# Mutating a minibinder against CheX

The target is chemotaxis protein CheX from a Halanaerobiaceae bacterium.

Target sequence: MKATYINPIYIAAREVFQNMFSIELEREDLRVDEKIVPNHVINVSIGITGDLKGTIVFSFPEEMVFNLVEEMAGMEFKEFDTFMASAIGELANIITGNAMSNLSESGYSCNIVPPQITVGLNKSFSTASKQILIIPIQAGNKNFDLYISIKE

Starting binder: MRYETFELTEEHFRILARFVLRKIERALREFRRTKDPRARRRIRRRLRNLAKLFRRLLERYERSQ

This is the structural model for those sequences.
Amino acid sequence: MKATYINPIYIAAREVFQNMFSIELEREDLRVDEKIVPNHVINVSIGITGDLKGTIVFSFPEEMVFNLVEEMAGMEFKEFDTFMASAIGELANIITGNAMSNLSESGYSCNIVPPQITVGLNKSFSTASKQILIIPIQAGNKNFDLYISIKE
Amino acid sequence: MRYETFELTEEHFRILARFVLRKIERALREFRRTKDPRARRRIRRRLRNLAKLFRRLLERYERSQ
């Protein structure tokens, strides 16, 4: 895992949250682990193919997802449904797509695979790498995590 | 519960596209009344990013058809 992959991904998230929601992200200390076992209920997994290969997982608290999607839709929701999944998946797609565009400027040509959204705790995600980088992120008074498992 | 691959329906696209278009409109109004060059550059960058978001939504919708 190289630092050159990490910054473009975090920067993409920071810009998207600022531009779409006027939320300034703050990155907490990075952590490393050997597997992805997310700490939050709503998890969005995006596969990466091409010059870099692997997976990015966004792990969000449920309340945060409702707040973000309700702002995007201009309406309230009573439960997590297919529209909620579609909206949060698109948010993750946009962040990851912008991250891949940033990496393209550094010479990496990559594609993303459509997201898979999982609701619930105690879920592990398959990874090709035994080194997983964890970026805890503060978004106002809430937190979410990025899990990054990519390699050349 | 798992949502693996989902289609972006016309209704979902319309809602998300409207959200992005509202953000673009707000940014354009802000740009018109902003004179500071650094602030104008920030707004222009925001508009570029919102345009990318709209393009990705449209591409996703087209693939779902």

All structures and binding outcomes here are predicted by computation, and none has been measured.

## Design 1: F19P/R22Q/R56F

In the starting binder, our first incumbent, Phe19 rests against CheX Met20, Phe21, Glu71 and Met72. Arg22 grazes the last two, and Arg56 contacts CheX Ile94 and Gly97. Versus the incumbent, the F19P/R22Q/R56F variant is probably the weaker binder. No reliable bound structure emerges. Proline may disrupt the first helix, although its effect is not isolated.

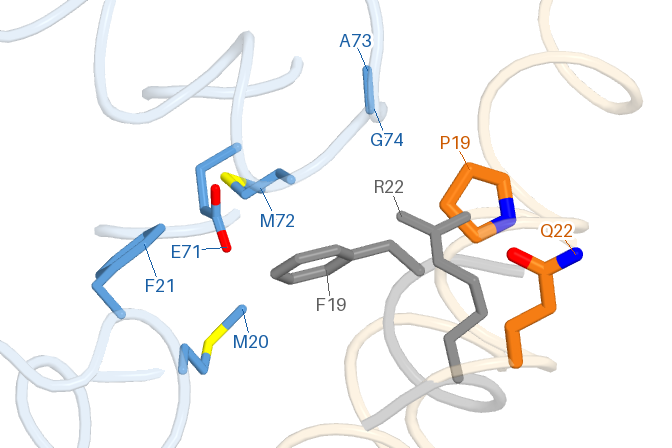
F19P/R22Q near CheX Met20, Phe21, Glu71 and Met72, with old side chains gray, new ones orange and target residues blue. Only one of the repeated predictions is pictured each time, with dashes for its possible hydrogen bonds; the text follows the consensus of the predictions, so the two can differ.

## Design 2: E4Y/R46K

The binder's Glu4 only brushes CheX Pro115 and Gln116, and Arg46 hardly reaches CheX Asn19. The predicted affinity of E4Y/R46K, set against the incumbent, comes out far ahead, and both mutations are kept.

Tyr4 takes over from Tyr3 on the patch formed by CheX Phe80, Thr82, Ala85, Ile117 and Val119, pairing with the Ile117 backbone. The binder's strand thus slips register by one residue. Lys46 settles against CheX Asn19, so better packing at either site could contribute.

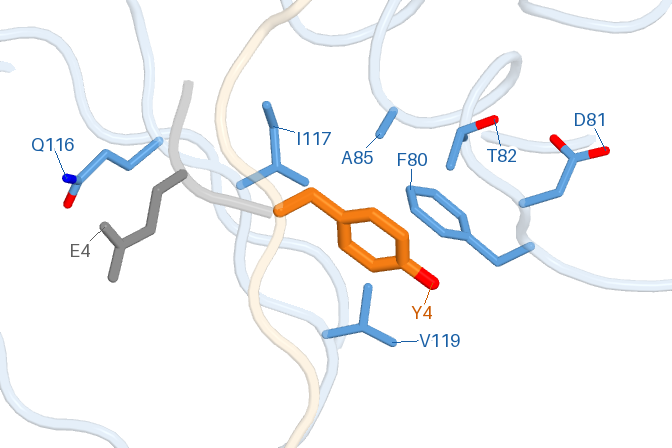
E4Y beside CheX Phe80, Thr82, Ala85, Ile117 and Val119.

## Design 3: R56N/R60K

On the binder's second helix, Arg56 hydrogen-bonds to CheX Gly97, Asn98 and Ser101, while Arg60 lies against CheX Glu90 and Asn93. When it comes to R56N/R60K, predicted binding gets worse. Lys60 preserves a salt bridge to Glu90 but loses the packing, and Asn56 finds no lasting partner. The shorter side chains probably cover too little surface.

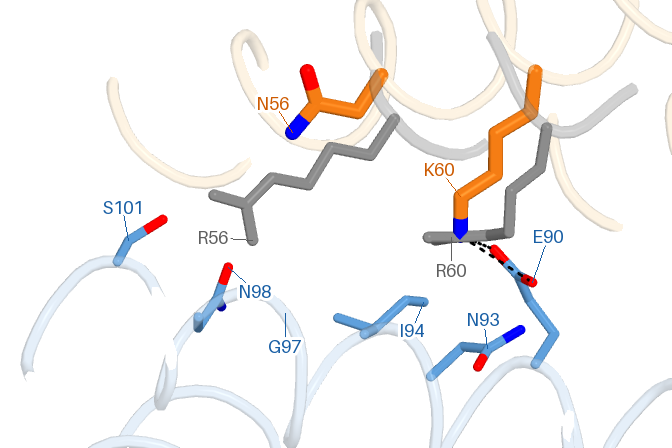
R56N/R60K opposite CheX Glu90, Asn93, Gly97, Asn98 and Ser101.

## Design 4: T5M/F6N/R56I

In the binder's loop, Thr5 skims CheX Pro115, and Phe6 covers CheX Ser86, Gly89, Glu90 and Pro115. Arg56 makes the hydrogen bonds just described. With T5M/F6N/R56I, the modelled complex seems more tightly bound, and this becomes the incumbent.

The pose shifts, returning Tyr3 to its patch. Met5 contacts CheX Ala85 and Ser86 and forms a backbone hydrogen bond with Pro115, while Asn6 is nearly free. Ile56 lies on CheX Ile94, Gly97 and Asn98. Extended backbone pairing and nonpolar packing may share the credit.

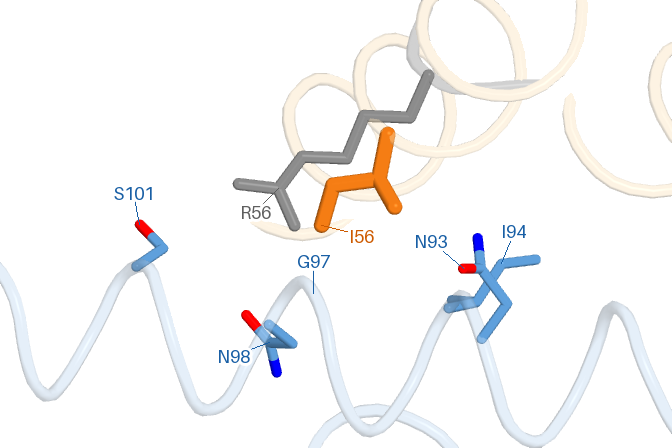
R56I beside CheX Ile94, Gly97 and Asn98.

## Design 5: N6W/K23M

The binder's Asn6 grazes CheX Pro114, while Lys23 forms a salt bridge with CheX Glu71 and a hydrogen bond to the Met20 backbone. Once N6W/K23M is made, the predicted interaction is severely undermined. Trp6 occupies the surface Phe6 once covered, the strand slips, and Met23 loses both polar links. The added aromatic contact apparently cannot offset these changes.

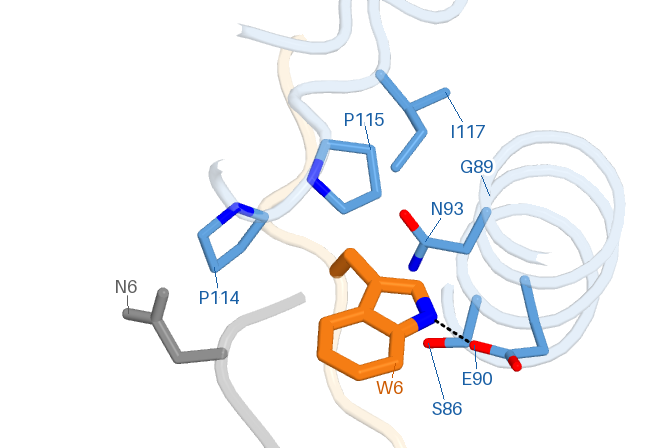
N6W near CheX Ser86, Glu90 and Pro115, with the old binder laid onto the new pose.

## Design 6: L50I/L53F/R60Y

Along the binder's second helix, Leu50 touches CheX Asn19, Leu53 sits among CheX Val16, Met20, Ile94 and Asn98, and Arg60 pairs with CheX Glu90. Should L50I/L53F/R60Y be adopted, the target is expected to be held much more weakly. Ile50 moves onto Met20, Phe53 loses Asn98, and Tyr60 meets Glu90 without a salt bridge. Lost charge pairing and altered helix packing are both plausible causes.

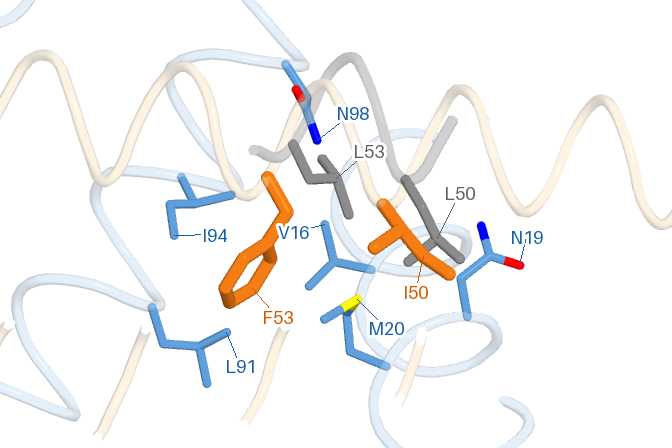
L50I/L53F against CheX Val16, Asn19, Met20 and Ile94.

## Design 7: L57A

The binder's Leu57 leans on CheX Ile94. Versus the incumbent, the L57A variant is predicted to be by far the weaker binder. Alanine scarcely reaches Ile94. Since alanine suits helices well, this single mutation points to lost hydrophobic packing as the cost.

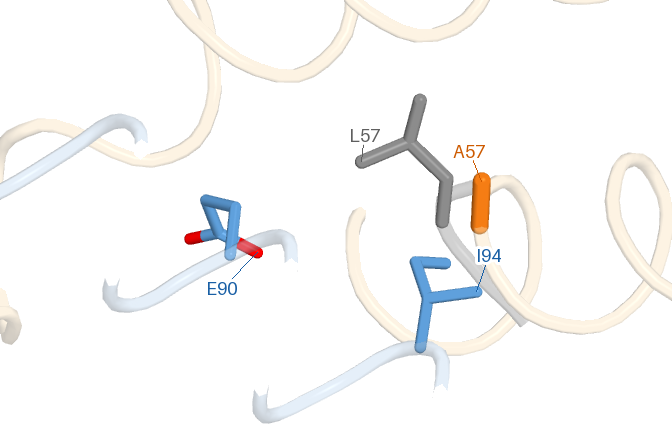
L57A near CheX Glu90 and Ile94.

## Design 8: R2F/Y3F/H12W

The binder's Arg2 brushes CheX Ile117 and Thr118, Tyr3 fills the Phe80 patch, and His12 touches CheX Phe83 and hydrogen-bonds to Ser86. The computed affinity of R2F/Y3F/H12W comes out behind the incumbent's.

Phe2 reaches CheX Gln116, and Phe3 retains the tyrosine's contacts. Trp12 trades Ser86 for CheX Val69, Ala87 and a hydrogen bond to the Phe83 backbone, while the binder's Ile15 loses Phe83. The bulky indole may crowd its neighbor.

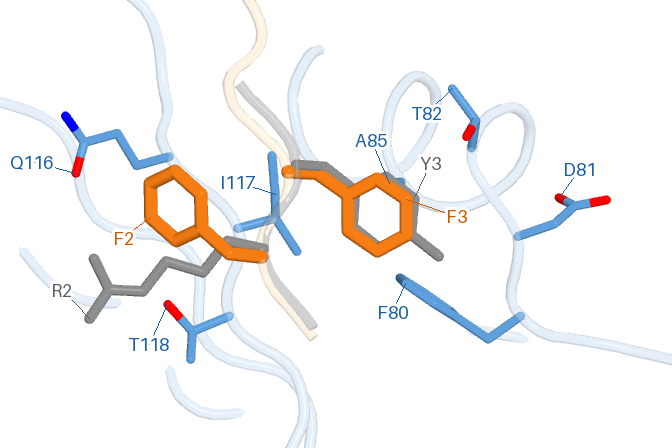
R2F/Y3F beside CheX Phe80, Thr82, Gln116 and Ile117.

## Design 9: M5D

The binder's Met5 lies against CheX Ala85, Ser86 and Pro115. With M5D, predicted binding gets much worse. Asp5 gives up that packing and the backbone bond to Pro115, and the strand slips. A carboxylate, costly to strip of water, probably suits this uncharged spot poorly.

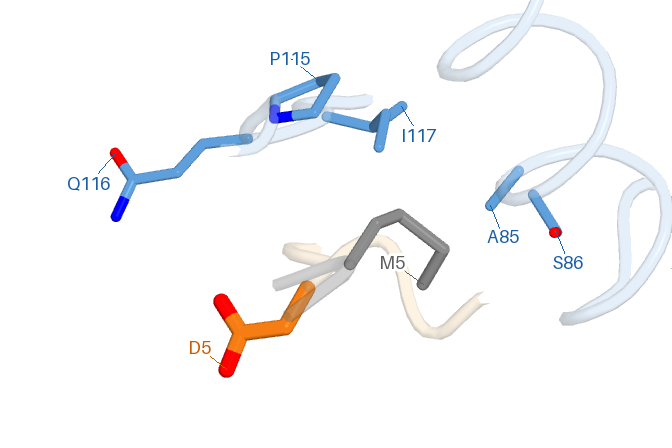
M5D near CheX Ala85, Ser86 and Pro115.

## Design 10: Y4N/E10K

The binder's Tyr4 now rests on CheX Gln116, whereas Glu10 has no persistent target contact. With Y4N/E10K, the modelled complex seems far more loosely bound. The binder cannot be placed with confidence, so contacts offer no explanation. Asparagine may weaken the strand, but the charge reversal could also matter.

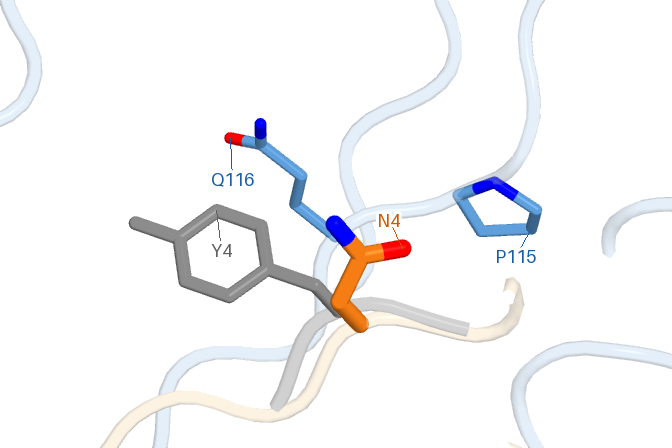
Y4N beside CheX Pro115 and Gln116.

## Design 11: Y3W/L8T/L57V

The binder's Tyr3 occupies the Phe80 patch, Leu8 contacts CheX Glu90, and Leu57 meets CheX Ile94. Once Y3W/L8T/L57V is made, the computed interaction is greatly undermined. Yet all three positions keep their partners, and Trp3 and Thr8 add hydrogen bonds to CheX Thr82 and Glu90, respectively. The binder does lose the bond from His12 to CheX Ser86, and shortening Leu57 may again hurt.

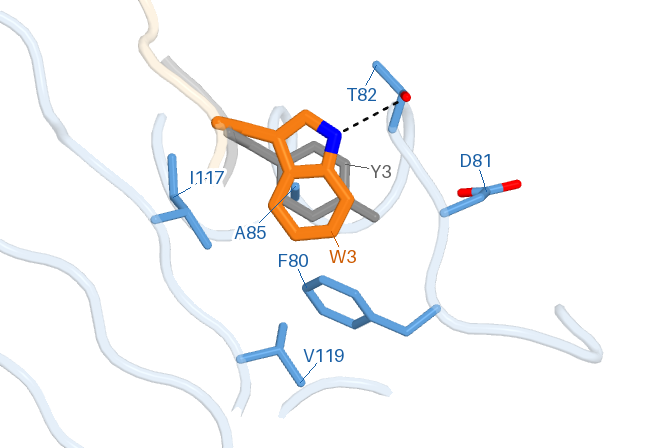
Y3W against CheX Phe80, Thr82, Ile117 and Val119.

## Design 12: M5G

This mutation removes the Met5 side chain from CheX Ala85, Ser86 and Pro115. Should M5G be adopted, the target is predicted to be held about equally tightly, so the incumbent stays.

Gly5 makes little contact, and the strand slips, pairing Arg2 with CheX Val119. Methionine therefore looks dispensable. The M5D penalty likely reflects aspartate itself, whereas flexible, uncharged glycine accommodates the rearrangement.

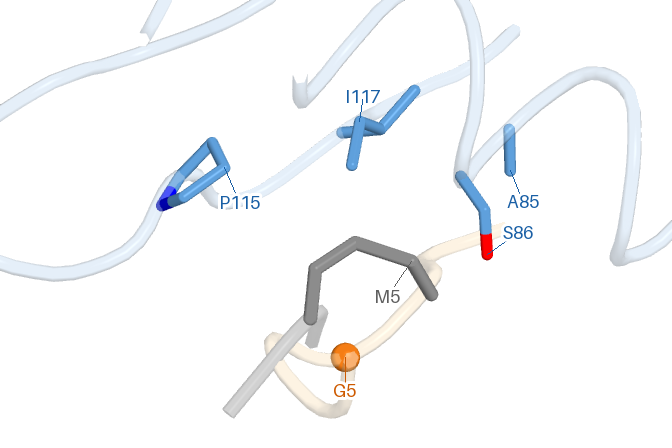
M5G near CheX Ala85, Ser86, Pro115 and Ile117.

## Design 13: M1W/K52N/L53W

The binder's Met1 pairs with the CheX Val119 backbone, Lys52 hydrogen-bonds to CheX Asn98, and Leu53 nestles by CheX Val16, Met20 and Ile94. Versus the incumbent, M1W/K52N/L53W is expected to be a much weaker binder.

The pose shifts and the strand slips, with Trp1 reaching CheX Gly120 and Lys123. Asn52 keeps the hydrogen bond, but Trp53 loses Val16 and may be too large for its site.

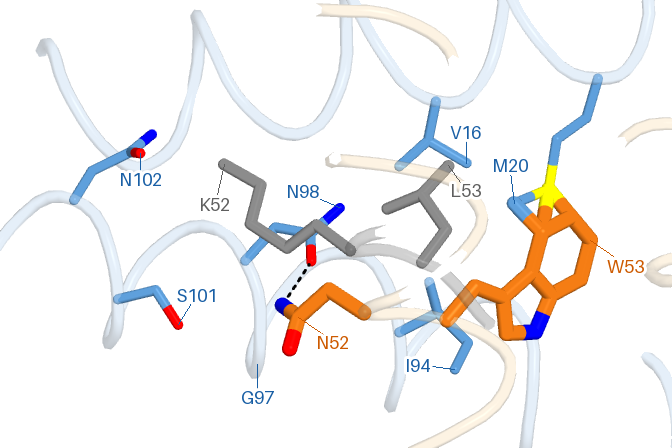
K52N/L53W opposite CheX Val16, Met20, Ile94 and Asn98.

## Design 14: K52Q

Here the binder's Lys52, bonded to CheX Asn98, changes alone. The predicted affinity of K52Q comes out ahead, making it the incumbent. Gln52 retains that bond, while the binder's Asn49, one helical turn away, gains hydrogen bonds to CheX Glu15 and Asn19. The benefit may thus be indirect, through a better arranged polar network.

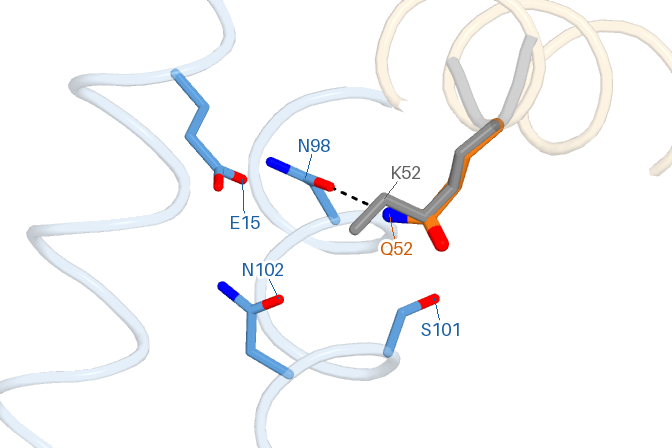
K52Q near CheX Glu15, Asn98 and Ser101.

## Design 15: M1L

The binder's Met1 engages CheX Val119 through its backbone. When it comes to M1L, computed binding gets far worse. Leu1 lies on CheX Thr118, Gly120 and Lys123, and Tyr4 displaces Tyr3 from the patch. Similar slips accompany the gain with E4Y/R46K and the tie with M5G, so the contacts do not explain this large penalty.

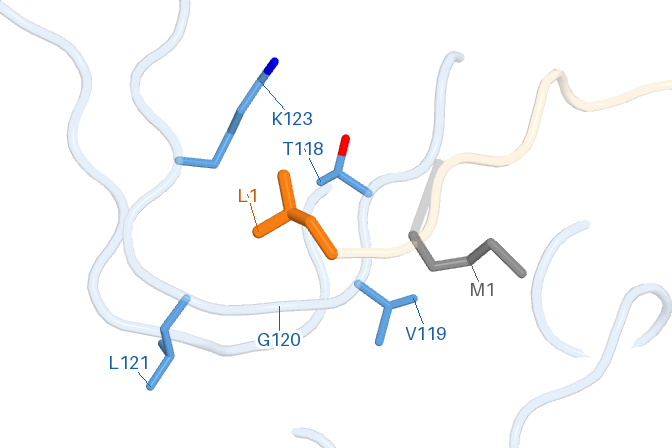
M1L beside CheX Thr118, Val119, Gly120 and Lys123.

## Design 16: H12R/I15V/L47I

On the binder's first helix, His12 contacts CheX Phe83 and Ser86, and Ile15 contacts CheX Ala73 and Phe83. Leu47, on the second, has no regular target partner. With H12R/I15V/L47I, the modelled complex seems much more loosely bound. No trustworthy pose results, so disrupted packing around Phe83 is only a conjecture.

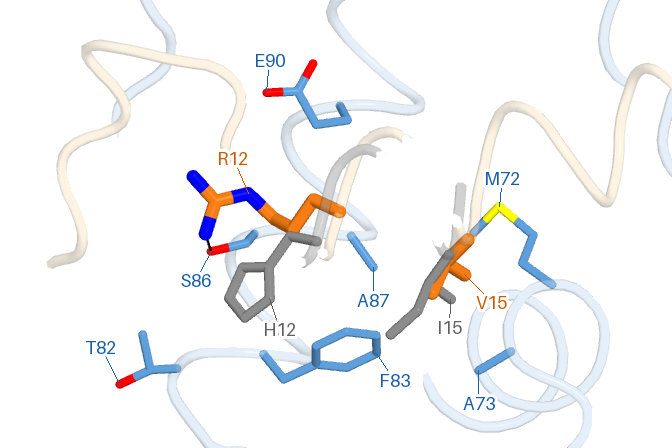
H12R/I15V near CheX Ala73, Phe83 and Ser86.

## The resulting binder

Design 14 is the best overall. It carries E4Y/T5M/F6N/R46K/K52Q/R56I, has a confidently modelled interface, and is predicted to bind far better than the start.

Final sequence: MRYYMNELTEEHFRILARFVLRKIERALREFRRTKDPRARRRIRRKLRNLAQLFRILLERYERSQ

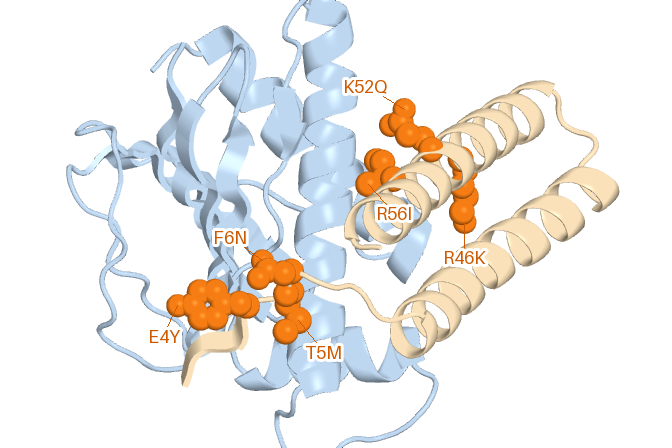
The final complex, with CheX pale blue, the binder pale orange and side chains that differ from the start as orange spheres.

## What CheX wants from a binder

The predictions favor a strand paired with the CheX backbone at Pro115, Ile117 and Val119, placing a tyrosine on the Phe80 patch. The preferred binder has Met1, Tyr3 and Tyr4, and position 5 accepts methionine or glycine but not aspartate.

On the helices, they favor aliphatic side chains around CheX Ile94: Leu53, Ile56 and Leu57, with the clearest evidence for Leu57. The binder's His12 and Ile15 cover CheX Phe83, and its Phe19 covers CheX Met20 and Met72. Positive charges at binder positions 23 and 60 meet CheX Glu71 and Glu90, while the amides of Asn49 and Gln52 bond to CheX Asn98.

The predictions discourage shrinking Leu57 or putting leucine at position 1. Less certainly, because these mutations come in groups, they also discourage proline in the first helix, aromatics at position 53 and removal of either salt bridge.